Shaping a minibinder against a Streptosporangiaceae histidine kinase

A surface that mixes positive charges with greasy patches poses a double problem: a binder must cover the hydrophobic groups without leaving nearby charges buried and unpaired. This site on a histidine kinase from Streptosporangiaceae is such a surface, and the binder is a 65-residue helical miniprotein. All structures and effects described here come from computation, and none was measured in an experiment.

The target sequence, which may be one domain of the kinase: MQARDIAVKLPTVTIHDPVTRAVRVMTLARLPGLIVVDDDSRPRVVLPGTQVLRMTVPGAYQEDPALTRAIDEAHADLFWQERGELTVGDCLPHQPIKPATVALDATLLEVAALMARLRSPLVAVVDRTGILFGTITLDRLLTSMALAAPDD

The starting design: SPENEEWDELLDDFERFKENPSEEMFAEMMDKYPEYEEFIEDLFFDFDPEFFLRSYAAYRRARGQ

At the start, the binder's first helix lies along a target helix. Binder Asn4 hydrogen-bonds to target Asp17, Asp8 and Asp12 form salt bridges with target Arg21 and Arg24 respectively, and Leu11 rests on target Val25 and Leu28. Binder Trp7, Tyr36 and Phe39 meet the target loop running from Lys9 to Pro11. Every mutation below is in the binder, and each round is made on, and compared with, the best design so far.

The first round, Ile40Leu, leaves predicted affinity about the same. Neither isomer keeps steady contact with the target from this spot on the third helix. A salt bridge appears between binder Asp42 and target Arg140 without improving the ranking, and Ile40 stays.

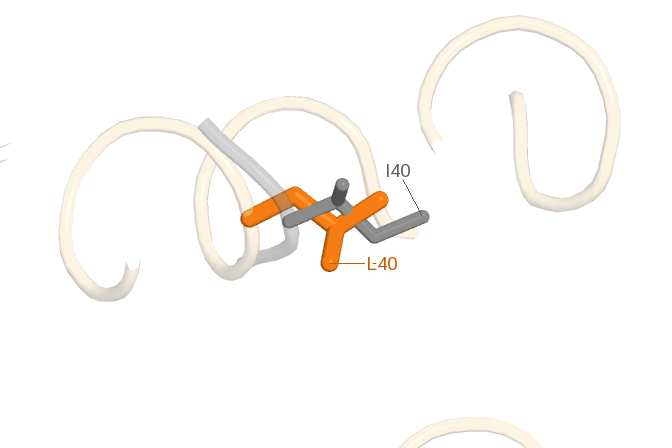
Ile40Leu, with no target residue near enough to draw; close-ups show the old side chain in gray, the new one in orange and target residues in blue. Dashes in these pictures mark polar contacts in a single prediction; the text follows the consensus of the predictions, so the two can differ.

Trp7Val ranks better and becomes the best design so far. Tryptophan lay across target Lys9, Leu10 and Pro11, whereas valine touches only Pro11. In exchange, binder Glu3 gains a salt bridge to target Lys9, and Asn4 gains hydrogen bonds to target Arg21. The bulky ring may have kept the start of the helix from settling against these partners.

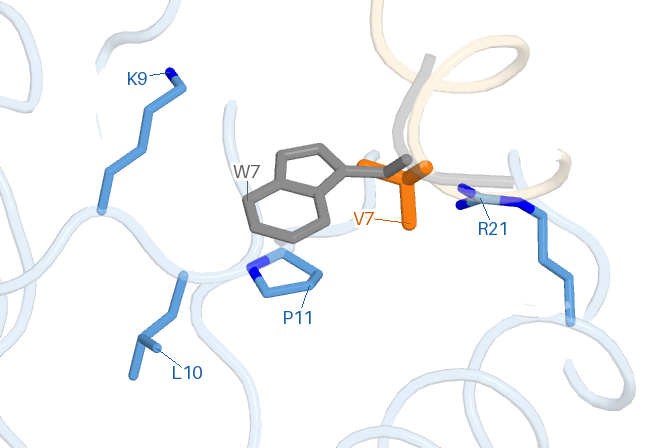
Trp7Val beside target Lys9, Leu10, Pro11 and Arg21.

Glu35Asp makes no clear difference to the ranking. The glutamate, in a binder loop, leans on target Lys9, and the shorter aspartate only grazes it. That contact seems to matter little, and the mutation is not kept.

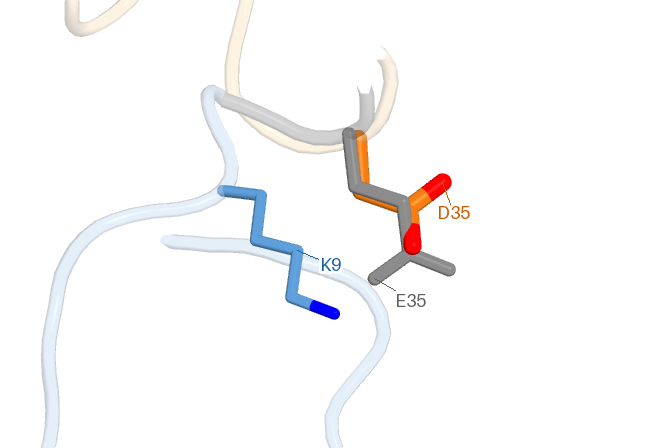
Glu35Asp beside target Lys9.

Leu11Phe + Glu15Phe + Asp46Asn gives a poorer predicted binder and is dropped. Phe11 reaches target Leu28 and Ala29 but gives up leucine's contact with Val25, while Phe15 sits on Leu28 as glutamate did. Neutral Asn46 trades a salt bridge with target Arg30 for a backbone hydrogen bond. Binder Asp12 also loses target Arg24, although Glu35 now pairs with target Lys9 and Phe47 meets target Arg30. The added rings may not repay the lost pairings, but no one mutation can be blamed.

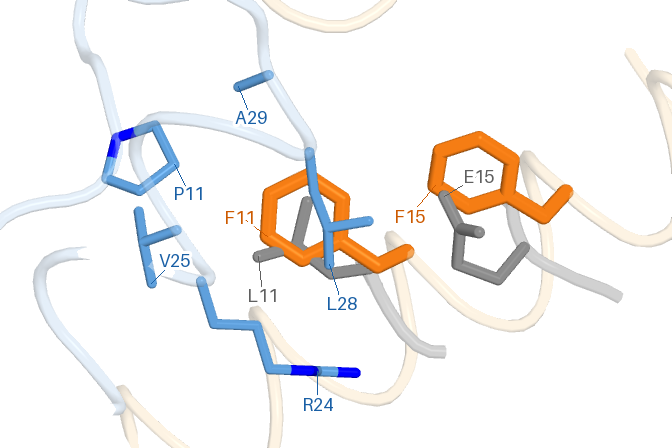
Leu11Phe and Glu15Phe near target Pro11, Arg24, Val25, Leu28 and Ala29.

With Asn4Ala + Glu38Asp, predicted affinity falls, so neither is retained. Alanine keeps a backbone hydrogen bond to target Arg21 but cannot make asparagine's side-chain bonds to Asp17 and Arg21. Asp38 touches target Val8 just as glutamate did. Position 4 is the likelier cause, though it is not tested alone.

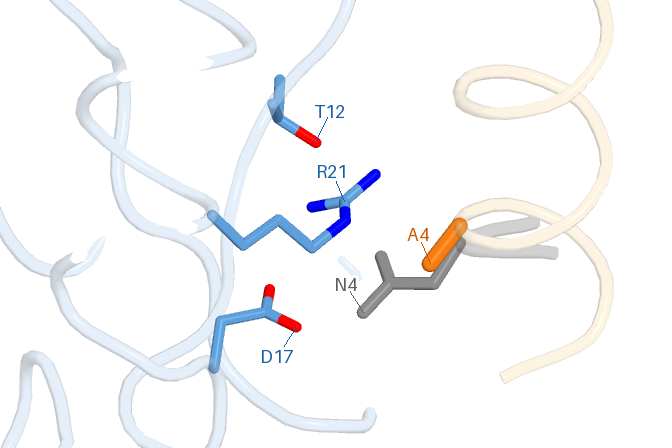
Asn4Ala near target Thr12, Asp17 and Arg21.

Asp8Ile ranks far worse and is discarded. The aspartate formed a salt bridge with target Arg21, and with isoleucine the binder can no longer be placed reliably on the target. A hydrocarbon side chain offers arginine neither countercharge nor hydrogen bonds, which plausibly explains the loss.

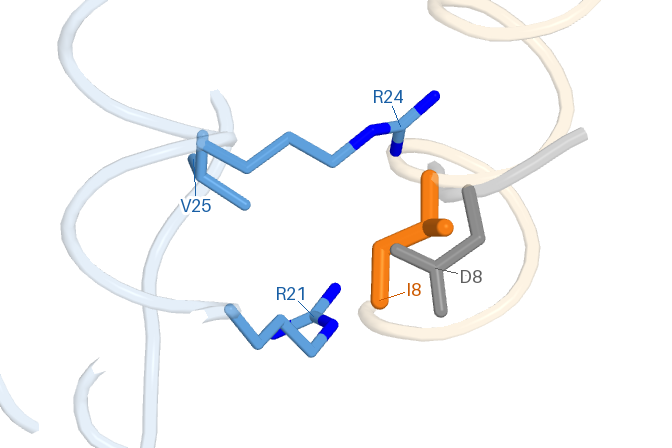
Asp8Ile, overlaid on the earlier design's pose, near target Arg21, Arg24 and Val25.

Tyr36Glu + Phe39Thr is predicted to destabilize the complex greatly and is set aside. Tyr36 lay against target Lys9, and Phe39 covered target Leu10, Pro11 and Ala29. The variant yields no trustworthy binding geometry. Removing both rings probably strips away important nonpolar cover, but their shares cannot be separated.

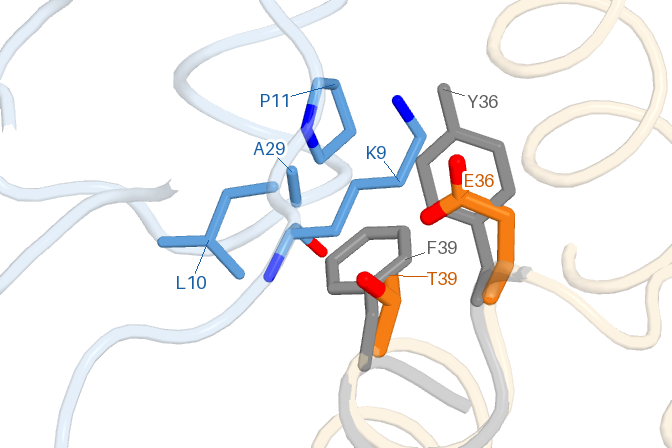
Tyr36Glu and Phe39Thr, overlaid on the earlier pose, with target Lys9, Leu10, Pro11 and Ala29.

Val7Trp + Leu11Phe + Glu35Asp ranks worse and is not adopted. Its placement is too uncertain to show what replaces the old contacts of Val7 with target Pro11, Leu11 with Val25 and Leu28, and Glu35 with Lys9. Since Glu35Asp was neutral alone and tryptophan already ranked below valine, crowding on the first helix is a reasonable guess.

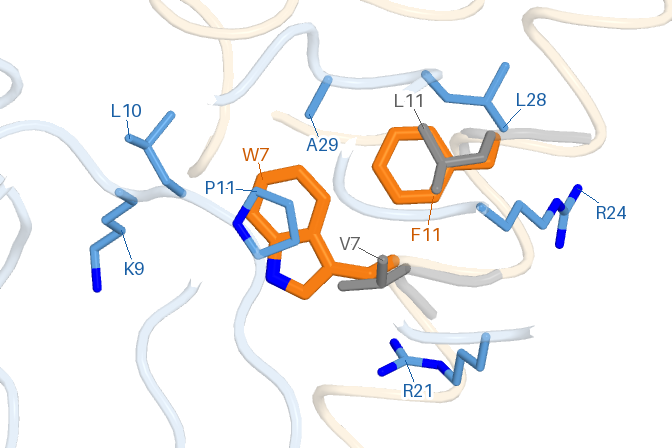
Val7Trp and Leu11Phe among target Lys9, Leu10, Pro11, Arg21, Arg24, Leu28 and Ala29.

For Asp12Gln + Phe39Asp, predicted affinity is far lower, and both are rejected. No dependable model of the complex emerges. Glutamine lacks the charge that paired Asp12 with target Arg24, and aspartate brings a charge to where Phe39 met the hydrophobic Leu10, Pro11 and Ala29 of the target. Either could be costly.

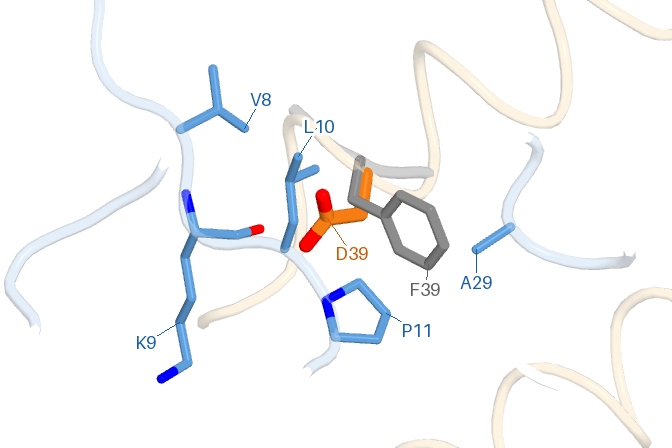
Phe39Asp, overlaid on the earlier pose, near target Val8, Lys9, Leu10, Pro11 and Ala29.

Asp42Glu ranks about level with the best design so far, so Asp42 remains. Either acid forms a salt bridge with target Arg140, whose long, flexible side chain can presumably adjust to the extra methylene.

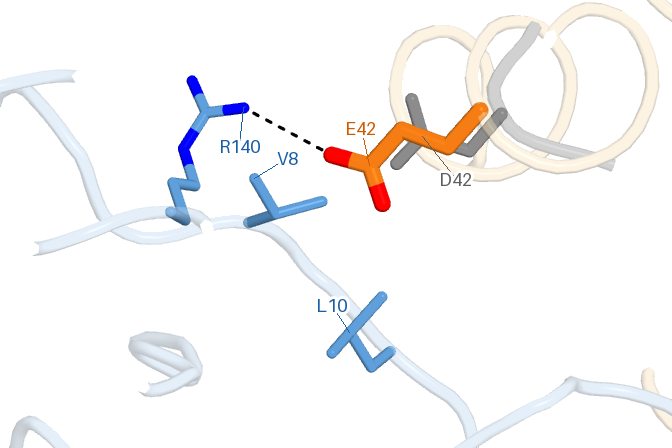
Asp42Glu near target Val8, Leu10 and Arg140.

Asn4Gln + Val7Gln + Tyr59Trp is a better predicted binder, and all three are carried forward. Gln4 lets go of target Asp17, hydrogen-bonds to Thr12 instead and rests on Thr14 and Arg21, keeping the backbone bond to Arg21. Gln7 preserves valine's contact with target Pro11 and adds hydrogen bonds to Arg21 and the backbone of Thr12. Position 59 has no lasting target contact with either ring. Elsewhere, binder Glu15 gains a salt bridge to target Arg24, and Asp46 loses its own to Arg30. The glutamines, slim enough to fit yet long enough to reach polar partners, are the likely contributors, though neither is isolated.

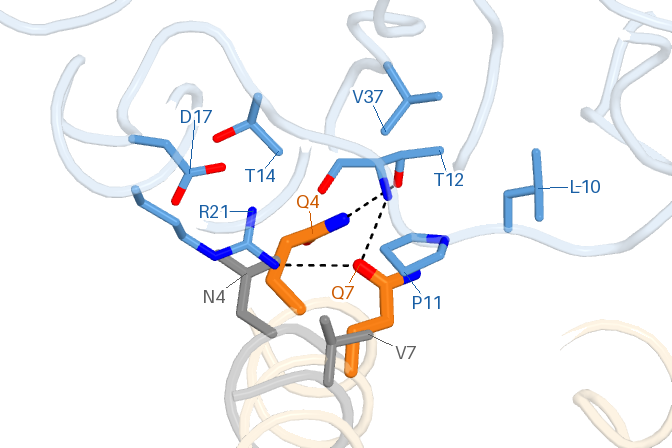
Asn4Gln and Val7Gln among target Leu10, Pro11, Thr12, Thr14, Asp17, Arg21 and Val37.

Predicted affinity rises with Glu35Asp + Glu41Arg, making this the best design so far. Asp35 lies against target Lys9 as glutamate did, position 41 stays clear of the target before and after, and binder Glu15 loses its salt bridge to target Arg24. These contacts do not explain the gain. Glu35Asp was neutral alone, but in an earlier design, so the credit remains unassigned.

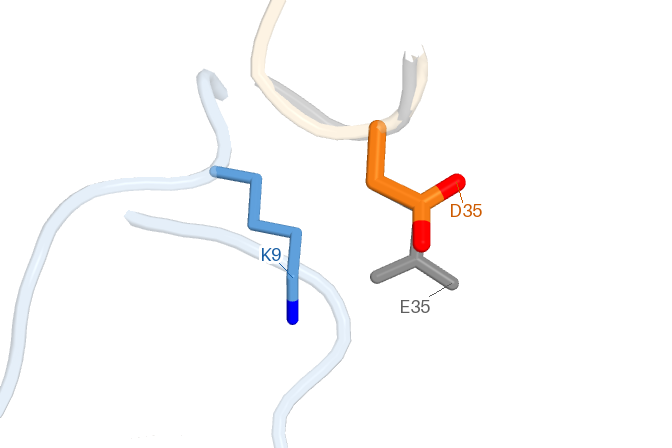
Glu35Asp next to target Lys9.

Asp8Glu + Glu15Tyr + Glu38Trp ranks far worse and goes no further. Beforehand, Asp8 paired with target Arg21 and Arg24, Glu15 rested on Leu28, and Glu38 touched Val8 and paired with Arg140. The variant has no credible docked arrangement. Exchanging acids for large rings on this basic surface may be responsible, perhaps together with the longer side chain at position 8.

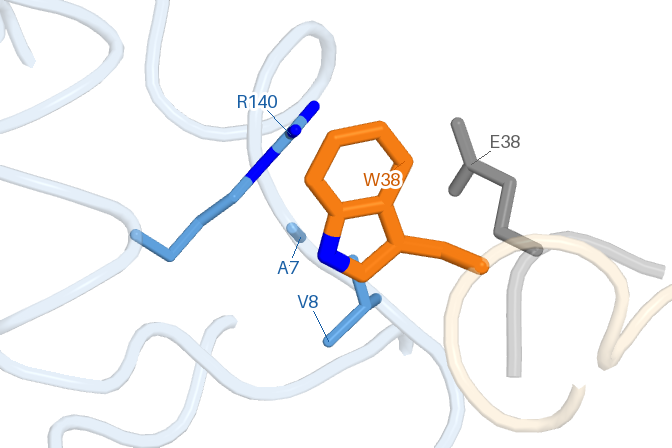
Glu38Trp near target Ala7, Val8 and Arg140.

Asp8Gln is a much poorer predicted binder, and aspartate stays. The salt bridges to target Arg21 and Arg24 give way to a hydrogen bond with Arg21. Binder Gln4 and Gln7 also lose their hold on that arginine. Taken with Asp8Ile, this suggests that polarity alone is insufficient, and that the charged aspartate positions Arg21 for the neighboring binder residues.

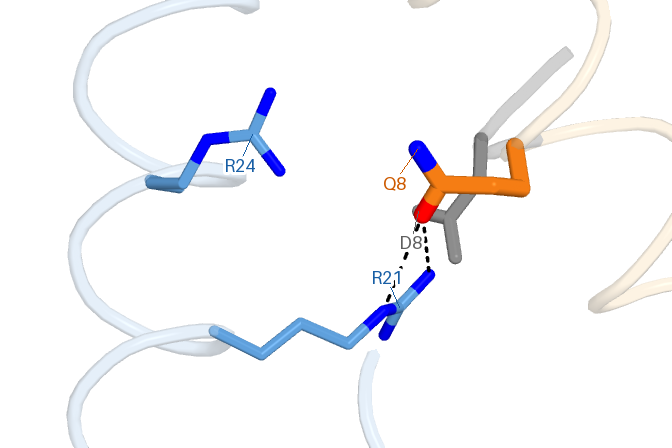
Asp8Gln facing target Arg21 and Arg24.

Gln4Arg + Asp8Glu lowers predicted affinity and is not kept. Arg4 forms a salt bridge with target Asp17, but gives up the contacts with Thr12 and Thr14 and puts positive charge close to Arg21. Glu8 preserves the salt bridges to target Arg21 and Arg24, and binder Glu15 regains Arg24, while Gln7 loses its bond to Arg21. Repulsion at position 4 is a plausible cause, although the longer acid may contribute.

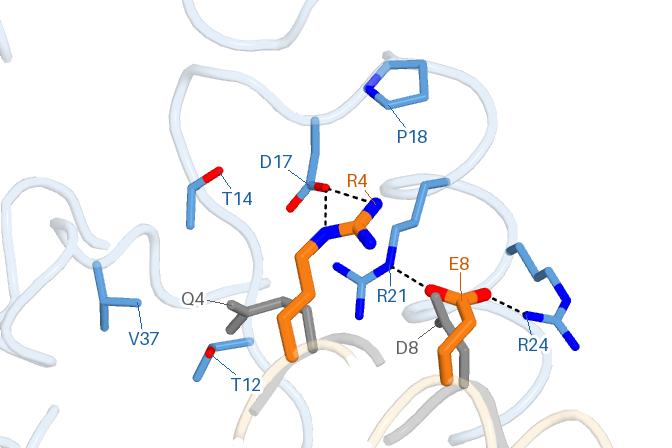
Gln4Arg and Asp8Glu near target Thr12, Thr14, Asp17, Arg21 and Arg24.

With Asp8Trp + Glu38Trp + Phe39Tyr, predicted affinity falls steeply, and the mutations are abandoned. The binder's position becomes unreliable. The tryptophans remove the acids that paired with target Arg21, Arg24 and Arg140, and tyrosine adds a hydroxyl where Phe39 met Leu10, Pro11 and Ala29. Losing the charge at position 8 could suffice, so this says little about tyrosine itself.

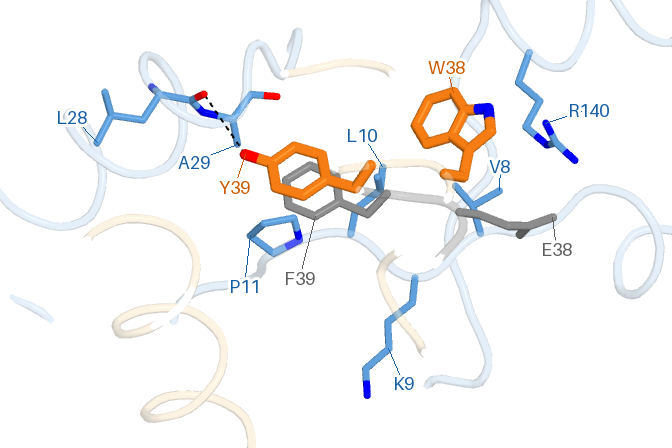
Glu38Trp and Phe39Tyr near target Val8, Lys9, Leu10, Pro11, Leu28, Ala29 and Arg140.

The best design overall differs from the start by Asn4Gln + Trp7Gln + Glu35Asp + Glu41Arg + Tyr59Trp. It ranks far better than the starting design, and its interface is predicted with confidence.

Its sequence: SPEQEEQDELLDDFERFKENPSEEMFAEMMDKYPDYEEFIRDLFFDFDPEFFLRSYAAWRRARGQ

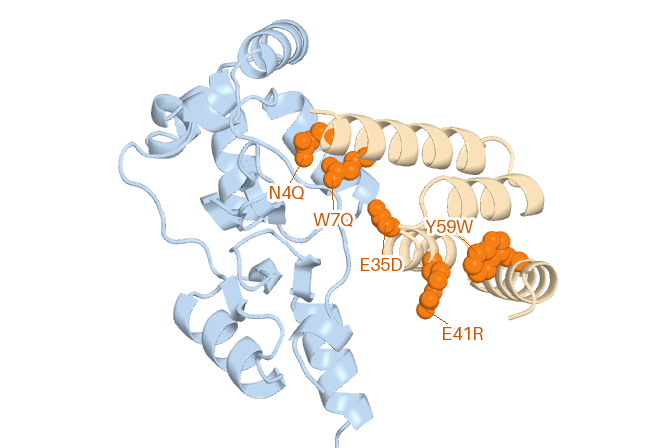
The whole final complex, with the target in pale blue, the binder in pale orange and the side chains that differ from the start as orange spheres.

The predictions favor, most clearly, an aspartate at binder position 8 facing target Arg21 and Arg24, with further acids at positions 3, 12 and 38 meeting target Lys9, Arg24 and Arg140. At positions 4 and 7 they favor neutral polar side chains such as glutamine, able to hydrogen-bond around target Thr12 and Arg21. Leu11, Tyr36 and Phe39 supply the nonpolar cover and appear worth keeping, although they were only changed in combination. Conservative swaps at positions 35, 40 and 42 matter little alone. The predictions argue against a neutral residue at position 8 or tryptophan at position 7 and, more tentatively, against positive charge beside target Arg21, a small polar residue at position 39, or large rings in place of interface acids.